Mutating an antibody Fv against a metallophosphoesterase family protein

The target is a metallophosphoesterase family protein from Eubacteriales.

Target sequence: MLPDNDHTIEIMNKTKTPIILCGHTHVQSKFINNLKCLLNPGSVGVSLFREGRTQFLILHGSKTTWSEEFVSLEYNVDDVINDMYNAKLNEHAPYWSLITETILRGGNISHGRVLSKAMELCKEKTGVCVWPDIPEEYWEQAVNEILEI

Starting heavy (HC) and light (LC) variable domains, each numbered sequentially: VH: EVQLQESGPSLVKPSQTLSLTCSVTGDSVTSRAWSWIRKFPGNKLEYMGYINSKGGTYYHPSLKSRISITRDTSKNQHYLQLSSVTTEDTATYYCANGFLEYWGEGTLVTVSA VL: DIVLTQSPATLSVTPGDSVSLSCRASQSVGRLLHWYQQKSHESPRLLIKYANMLSSGIPSRFSGSGSGTDFTLSINSVETEDFGMYFCQQIQEKPRTFGGGTKLEIK

A model of the two together, with the target as the first chain:
Amino acid sequence: MLPDNDHTIEIMNKTKTPIILCGHTHVQSKFINNLKCLLNPGSVGVSLFREGRTQFLILHGSKTTWSEEFVSLEYNVDDVINDMYNAKLNEHAPYWSLITETILRGGNISHGRVLSKAMELCKEKTGVCVWPDIPEEYWEQAVNEILEI
Amino acid sequence: EVQLQESGPSLVKPSQTLSLTCSVTGDSVTSRAWSWIRKFPGNKLEYMGYINSKGGTYYHPSLKSRISITRDTSKNQHYLQLSSVTTEDTATYYCANGFLEYWGEGTLVTVSA
Amino acid sequence: DIVLTQSPATLSVTPGDSVSLSCRASQSVGRLLHWYQQKSHESPRLLIKYANMLSSGIPSRFSGSGSGTDFTLSINSVETEDFGMYFCQQIQEKPRTFGGGTKLEIK
Repeated sequence: MLPDNDHTIEIMNKTKTPIILCGHTHVQSKFINNLKCLLNPGSVGVSLFREGRTQFLILHGSKTTWSEEFVSLEYNVDDVINDMYNAKLNEHAPYWSLITETILRGGNISHGRVLSKAMELCKEKTGVCVWPDIPEEYWEQAVNEILEI
Repeated sequence: EVQLQESGPSLVKPSQTLSLTCSVTGDSVTSRAWSWIRKFPGNKLEYMGYINSKGGTYYHPSLKSRISITRDTSKNQHYLQLSSVTTEDTATYYCANGFLEYWGEGTLVTVSA
Repeated sequence: DIVLTQSPATLSVTPGDSVSLSCRASQSVGRLLHWYQQKSHESPRLLIKYANMLSSGIPSRFSGSGSGTDFTLSINSVETEDFGMYFCQQIQEKPRTFGGGTKLEIK
């Protein structure tokens, strides 16, 4: 749900509660319309544009109001990457591991864009392709096309 | 097996346009991106630009005013043109695919009066 | 532009030695870094893609490691055909840039 979208505003106007929580975009945000507030807490694990930080939101309640606190904390990225290699994720899912490690280091790539492209390429060639049954060659092709190299 | 071969003049005079051809065999020139790279004296490599499968181009910002990369699908070739050359454009020029897996043999182009 | 600094500039070794070549990026490139070999009078050859994935047909004595800003190419038990130039390249952002190279030469 994106702020300032006509569809978003329509949903906000129909909602009975003063605070609406949403997700999916992995971007912390606040949007106010007609005394209602749309909040996105961000992502705990895979935050966009916030290298090495876990993101969440705390709601502070009183008898009459709510207030929000956006939280963005640092964590040990090296330890997470080591855990990925110790679990052999790089061997079992090489391109998913590539995407994850690159994001954790602040690189310019996203799982969602690559997944959508990999499914499209696989479907074009084989006629049917659904998560998680995507051959690794399509993940490779998707990464290459997203980077336009 | 994809193979690439550069062709063109080995000597170009300052202020002229350098024109090189890359002939592609074993794949279609429209099936992937194709790149030009040059290696200066002293082993400095520069990625010059590409033409993608849809005919869109990317050029290195320092070359953008002087460079053109085009293709001819009927001849299965792609081309580099670099205008207003100077002695600083003396280099070995390579064509390659976009992922730089397949490289041509390279052609030395000297810019000299 | 992202600057890639390779060290050492020259590395003199005896066949059978094991060596490591360094590539350091001026800003994070994630794992979007490739390694190339260029022998005398030959075109560059892709060795390692995405920091640590061995390219097809490359001997297993070559390996790569690192992510972010610090990268290493390792050659276990150097063979006589391994002498030549080694370049890293980042593809995190345009313009794509190469390192200045490391020359691997016989001692």

All structures and binding effects described here are computed, not measured.

The first step mutates HC Phe99 to Leu, for a predicted gain. The phenylalanine rests against target Asn144, while leucine also reaches target Glu148. HC Ala33 now meets that glutamate too, making a backbone hydrogen bond, and LC Met53 picks up target Leu98. The smaller side chain may let the surfaces settle together. Leucine enters the working design.

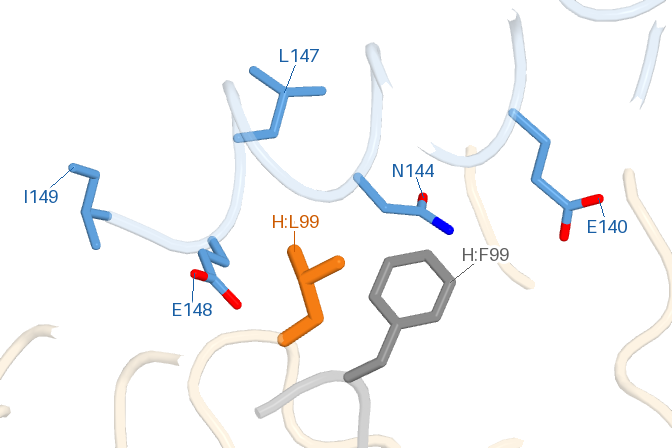
HC Phe99 to Leu near target Asn144 and Glu148, with the old side chain gray, the new one orange and target residues blue. Only one of the repeated predictions is pictured each time, with dashes for its possible hydrogen bonds; the description keeps to bonds found in a majority of the models.

Next, HC Ala33 to Ser is disfavored by the calculation. Serine keeps neither of alanine's interactions with target Glu148, and LC Gln92 stops leaning on target Asn108. The added hydroxyl seems to find no partner in this pose, so alanine stays.

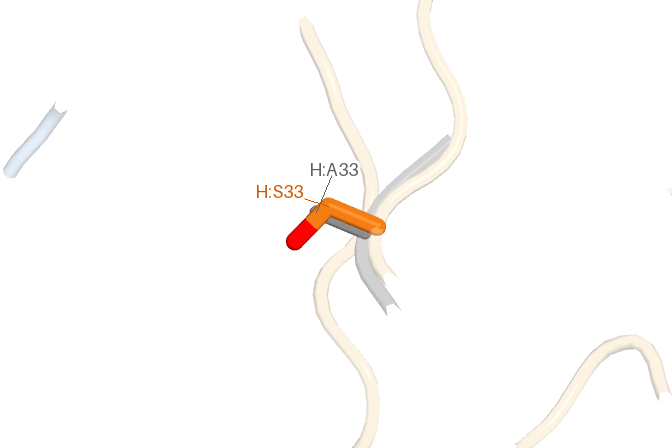
HC Ala33 to Ser, with the old binder laid onto the new pose.

Combining LC Gly30 to Gln, LC Arg31 to Tyr and LC Tyr50 to Glu gives a large predicted loss. The variant cannot be placed reliably, so only the old contacts offer clues. LC Arg31 forms a salt bridge with target Glu101, which tyrosine cannot reproduce. LC Tyr50 lies against target Tyr95, Leu98, Val143 and Leu147, a hydrophobic patch probably ill suited to a carboxylate. Nothing is kept.

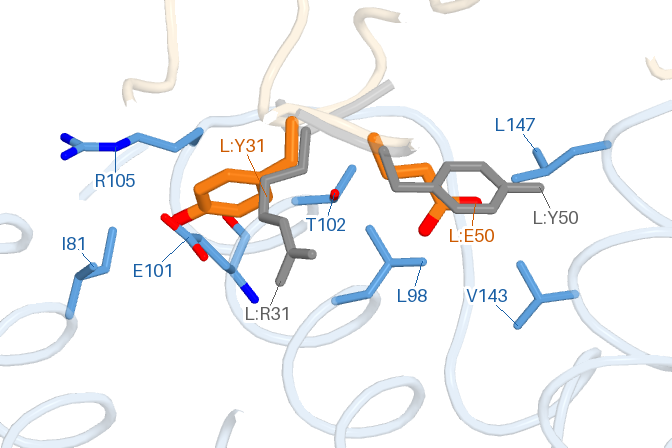
LC Arg31 to Tyr and LC Tyr50 to Glu, overlaid on the earlier pose near target Leu98, Glu101 and Val143.

With LC Gly30 to Ala, LC Arg31 to Trp and LC Arg96 to Leu, the design is far inferior by the score and is dropped. Its pose is again uncertain. Removing both arginines plausibly costs the bridge to target Glu101 and the hydrogen bonds from LC Arg96 to the backbone of target Leu147, Glu148 and Ile149.

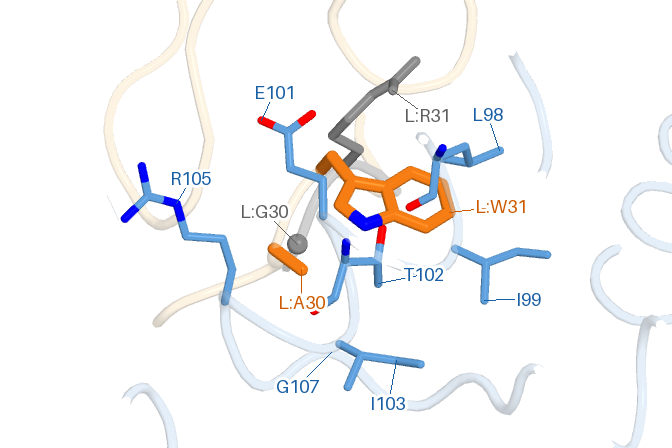
LC Arg31 to Trp and LC Gly30 to Ala, overlaid on the earlier pose near target Glu101, Thr102 and Arg105.

The next step makes HC Asn52 to Asp, HC Leu99 to Phe and LC Leu32 to Phe, and the modelled interface deteriorates. The pose shifts. HC positions 33 and 99 both lose target Glu148, undoing contacts from the first step, while HC positions 50 and 52 lose touch with target Ile149. LC Phe32 meets target Thr102 and Leu147 just as leucine does, and LC Arg31 gains a hydrogen bond to target Tyr85. The reversal at HC position 99 is a likely contributor. The working design stands.

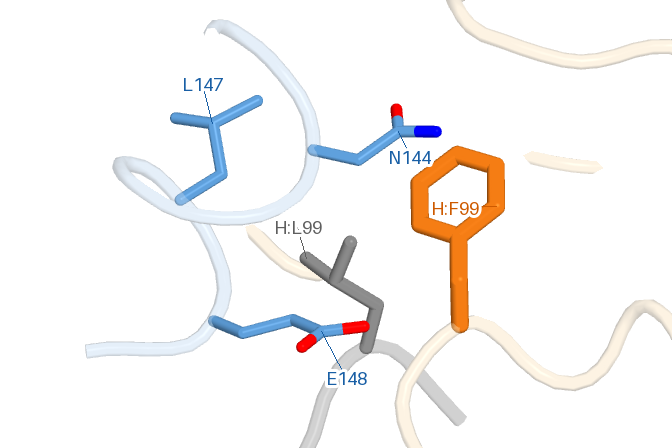
HC Leu99 to Phe beside target Asn144, Leu147 and Glu148.

Together, HC Leu99 to Tyr, LC Ser28 to Gln and LC Tyr50 to Leu are predicted to destabilize the complex severely, and are discarded. No dependable pose emerges. The set returns a ring to HC position 99, removes one from the target's hydrophobic patch, and replaces a serine that hydrogen-bonds to the backbone of target Arg105. Any of these could matter.

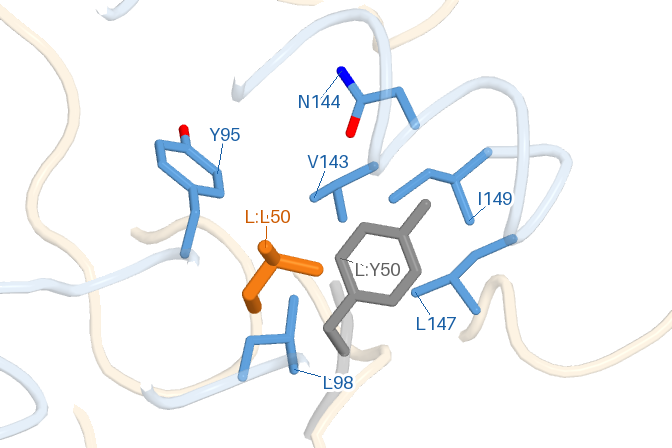
LC Tyr50 to Leu among target Tyr95, Leu98, Val143 and Leu147.

HC Ser53 to Arg, LC Gly30 to Tyr and LC Leu32 to Phe come next, and the modelled interface improves. Where serine has no lasting contact, HC Arg53 in CDR-H2 forms salt bridges with target Glu124 and Glu145 and lies along Leu121, despite the target's positive Lys117 nearby. In CDR-L1, glycine only grazes target Thr102 and Arg105, whereas LC Tyr30 covers both, plus the target's loop residues Gly106 and Gly107. LC Phe32 adds target Leu98.

The pose shifts too: target Glu148 passes from HC Ala33 and HC Leu99 to HC Tyr50, and HC Leu99 gains target Glu140. Charge pairing and wider aromatic coverage probably both help, though their shares cannot be separated. All three mutations are carried forward.

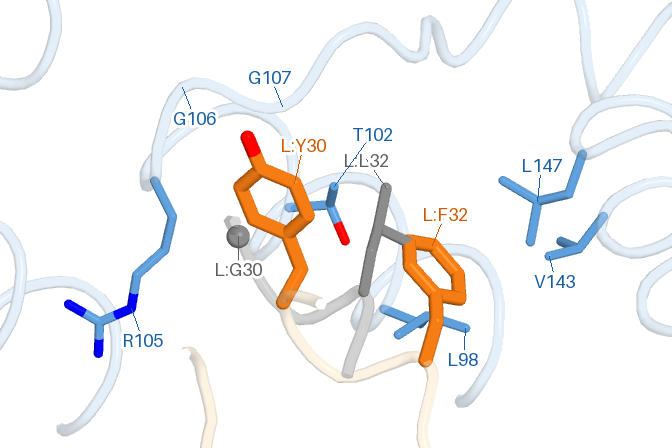
LC Leu32 to Phe and LC Gly30 to Tyr near target Leu98, Thr102, Arg105 and Leu147.

The following step, HC Ala33 to Ser with HC Glu101 to Gln and LC Tyr50 to Phe, is favored by the calculation. HC Glu101 sits near target Glu140, so glutamine trades a likely repulsion for a hydrogen bond. LC Phe50 retains target Tyr95, Leu98 and Val143, suggesting that the hydroxyl is dispensable, and HC Arg53 adds a bridge to target Glu120. HC Ser33, disfavored earlier, now hydrogen-bonds to target Glu148, perhaps because the pose has since moved. A polar group's value can depend on whether a partner is within reach. All three join the working design.

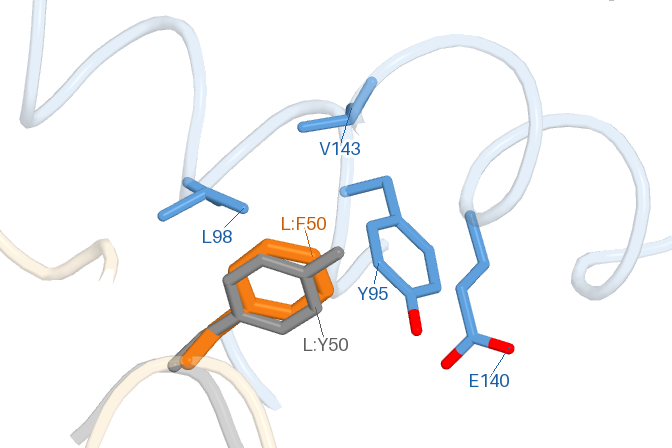
LC Tyr50 to Phe beside target Tyr95, Leu98 and Val143.

Mutating HC Arg53 to Ser, LC Asn52 to Asp and LC Lys94 to Arg brings a predicted loss. Serine gives up the bridges to the target's glutamate cluster, and LC Asp52 loses asparagine's hydrogen bond to target Tyr85. LC Arg94 preserves a bond to the backbone of target Glu148, and LC Arg96 gains a salt bridge to that residue, apparently without compensating. The set is left behind.

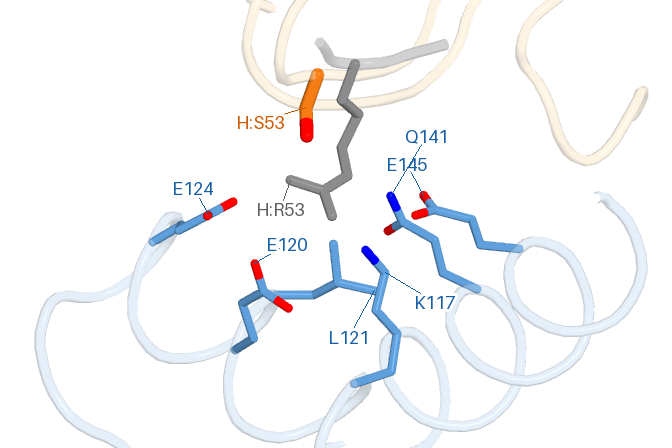
HC Arg53 to Ser facing target Glu120, Glu124 and Glu145.

After HC Ser33 to Asn, HC Gly98 to Ser and HC Leu99 to Trp, the prediction is essentially unchanged. HC Asn33 and HC Ser98 both hydrogen-bond to target Glu148, and tryptophan keeps target Asn144 while exchanging Glu140 for Gln141. LC Arg96 switches from target Asn144 to Glu148, and HC Arg53 loses target Glu120. Gains and losses seem to cancel, and the working design is retained.

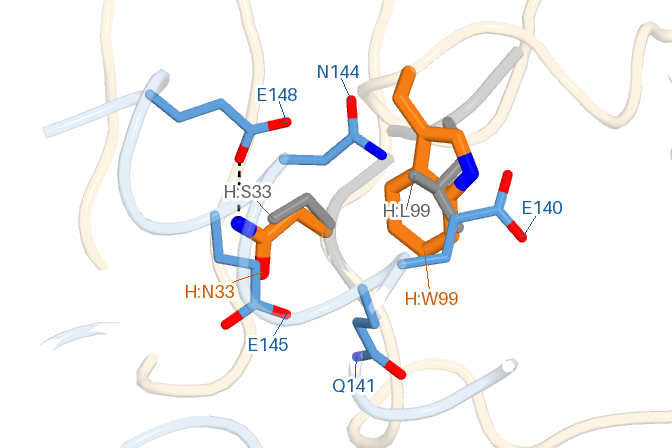
HC Leu99 to Trp and HC Ser33 to Asn near target Gln141, Asn144 and Glu148.

With LC Tyr30 to Asp, LC Phe50 to Val and LC Arg96 to Pro, the modelled interface deteriorates sharply. Of the surfaces the rings cover, aspartate keeps only target Thr102 and valine only target Leu98. Proline cannot donate arginine's hydrogen bond to target Asn144, and HC Ser33 loses its bond to target Glu148. The shorter side chains probably leave the interface underfilled, and none is adopted.

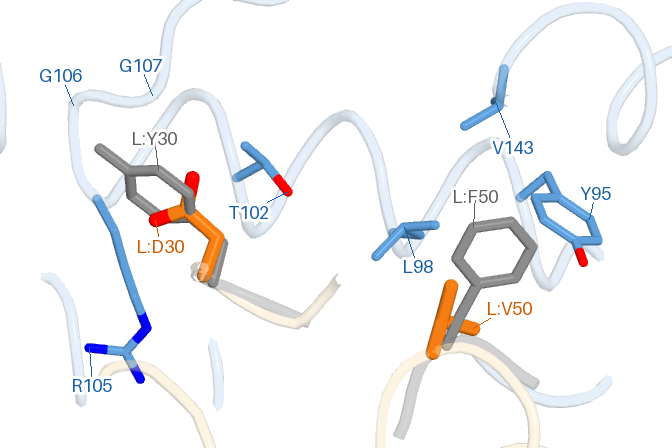
LC Tyr30 to Asp and LC Phe50 to Val near target Tyr95, Leu98, Thr102 and Arg105.

A variant carrying HC Ser33 to Gly, HC Gly98 to Ser and LC Arg31 to Leu is inferior by the score. Glycine loses target Glu148, although HC Ser98 bonds to both that residue and target Asn144. LC Leu31 still touches target Leu98 and Glu101, but lacks the salt bridge and the hydrogen bond to target Tyr85. This suggests that arginine's charged tip matters beyond its bulk. These mutations are set aside.

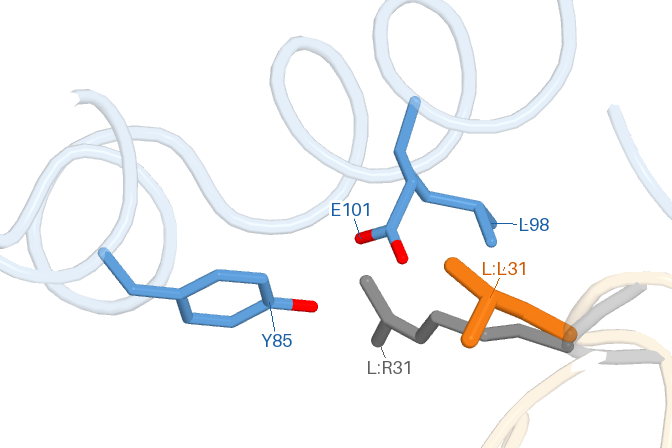
LC Arg31 to Leu beside target Tyr85, Leu98 and Glu101.

The combination of HC Ser33 to Arg, HC Gln101 to Gly and LC Phe50 to Val is strongly disfavored and is not kept. Arginine finds hydrogen bonds to the backbone of target Asn144 and Ile149, but glycine forfeits the bond to target Glu140, and valine again misses target Tyr95 and Val143. Both variants with LC Val50 fare badly, which points to the ring's importance without isolating it.

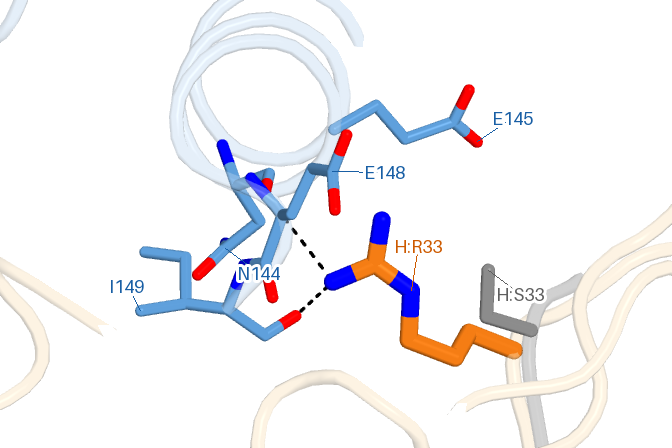
HC Ser33 to Arg near target Asn144, Glu148 and Ile149.

HC Arg53 to Ser, LC Phe50 to Tyr and LC Glu93 to Asp are jointly predicted to destabilize the complex. Tyrosine contacts the same target residues as phenylalanine, and neither acid at LC position 93 engages the target steadily. The lost salt bridges of HC Arg53 are therefore the likeliest cause. The working design stays as it is.

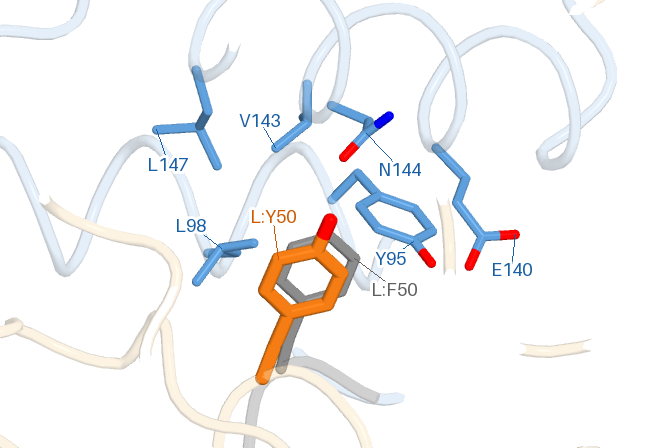
LC Phe50 to Tyr among target Tyr95, Leu98 and Val143.

On its own, HC Asn52 to Ser is about neutral in the calculation. Either side chain merely brushes target Glu148, so little seems to be at stake, and asparagine remains.

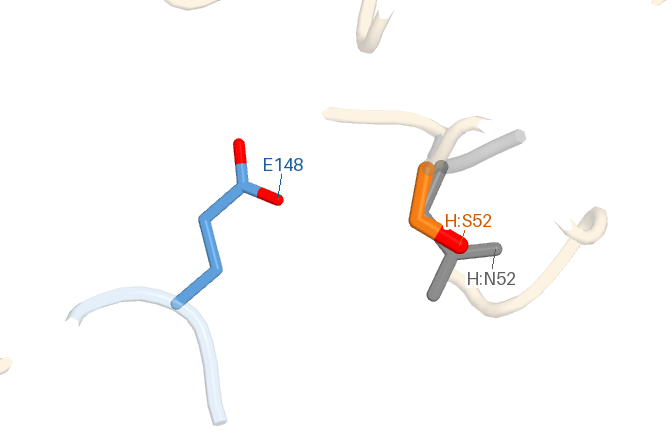
HC Asn52 to Ser beside target Glu148.

The best design overall is the one from the eighth step, a large predicted gain over the start, with a confidently modelled interface. It carries HC Ser33, Arg53, Leu99 and Gln101, and LC Tyr30, Phe32 and Phe50.

Final sequences: VH: EVQLQESGPSLVKPSQTLSLTCSVTGDSVTSRSWSWIRKFPGNKLEYMGYINRKGGTYYHPSLKSRISITRDTSKNQHYLQLSSVTTEDTATYYCANGLLQYWGEGTLVTVSA VL: DIVLTQSPATLSVTPGDSVSLSCRASQSVYRFLHWYQQKSHESPRLLIKFANMLSSGIPSRFSGSGSGTDFTLSINSVETEDFGMYFCQQIQEKPRTFGGGTKLEIK

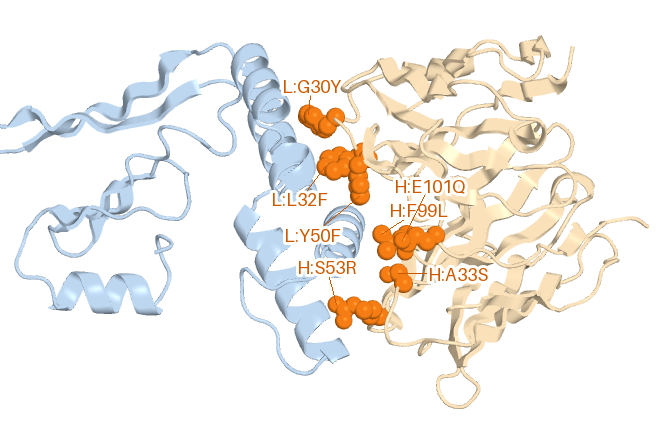
The final complex, with the target pale blue, the binder pale orange and side chains that differ from the start as orange spheres.

On the light chain, the predictions favor aromatic coverage: LC Phe50 on target Tyr95, Leu98 and Val143, LC Phe32 on target Leu98, Thr102 and Leu147, and LC Tyr30 across target Thr102 and Arg105 through Gly107. They also favor keeping LC Arg31 for target Glu101, with LC Asn52 and LC Arg96 hydrogen-bonding to target Tyr85 and Asn144 respectively.

On the heavy chain, they favor complementing an acidic surface: HC Arg53 among target Glu120, Glu124 and Glu145, neutral HC Gln101 beside target Glu140, small polar HC Ser33 where it can reach target Glu148, and leucine over phenylalanine at HC position 99. Since most mutations come in groups, these preferences are largely inferred. They argue against removing the salt-bridging arginines, replacing the light-chain rings with small or acidic side chains, and placing an acid beside the target's glutamates.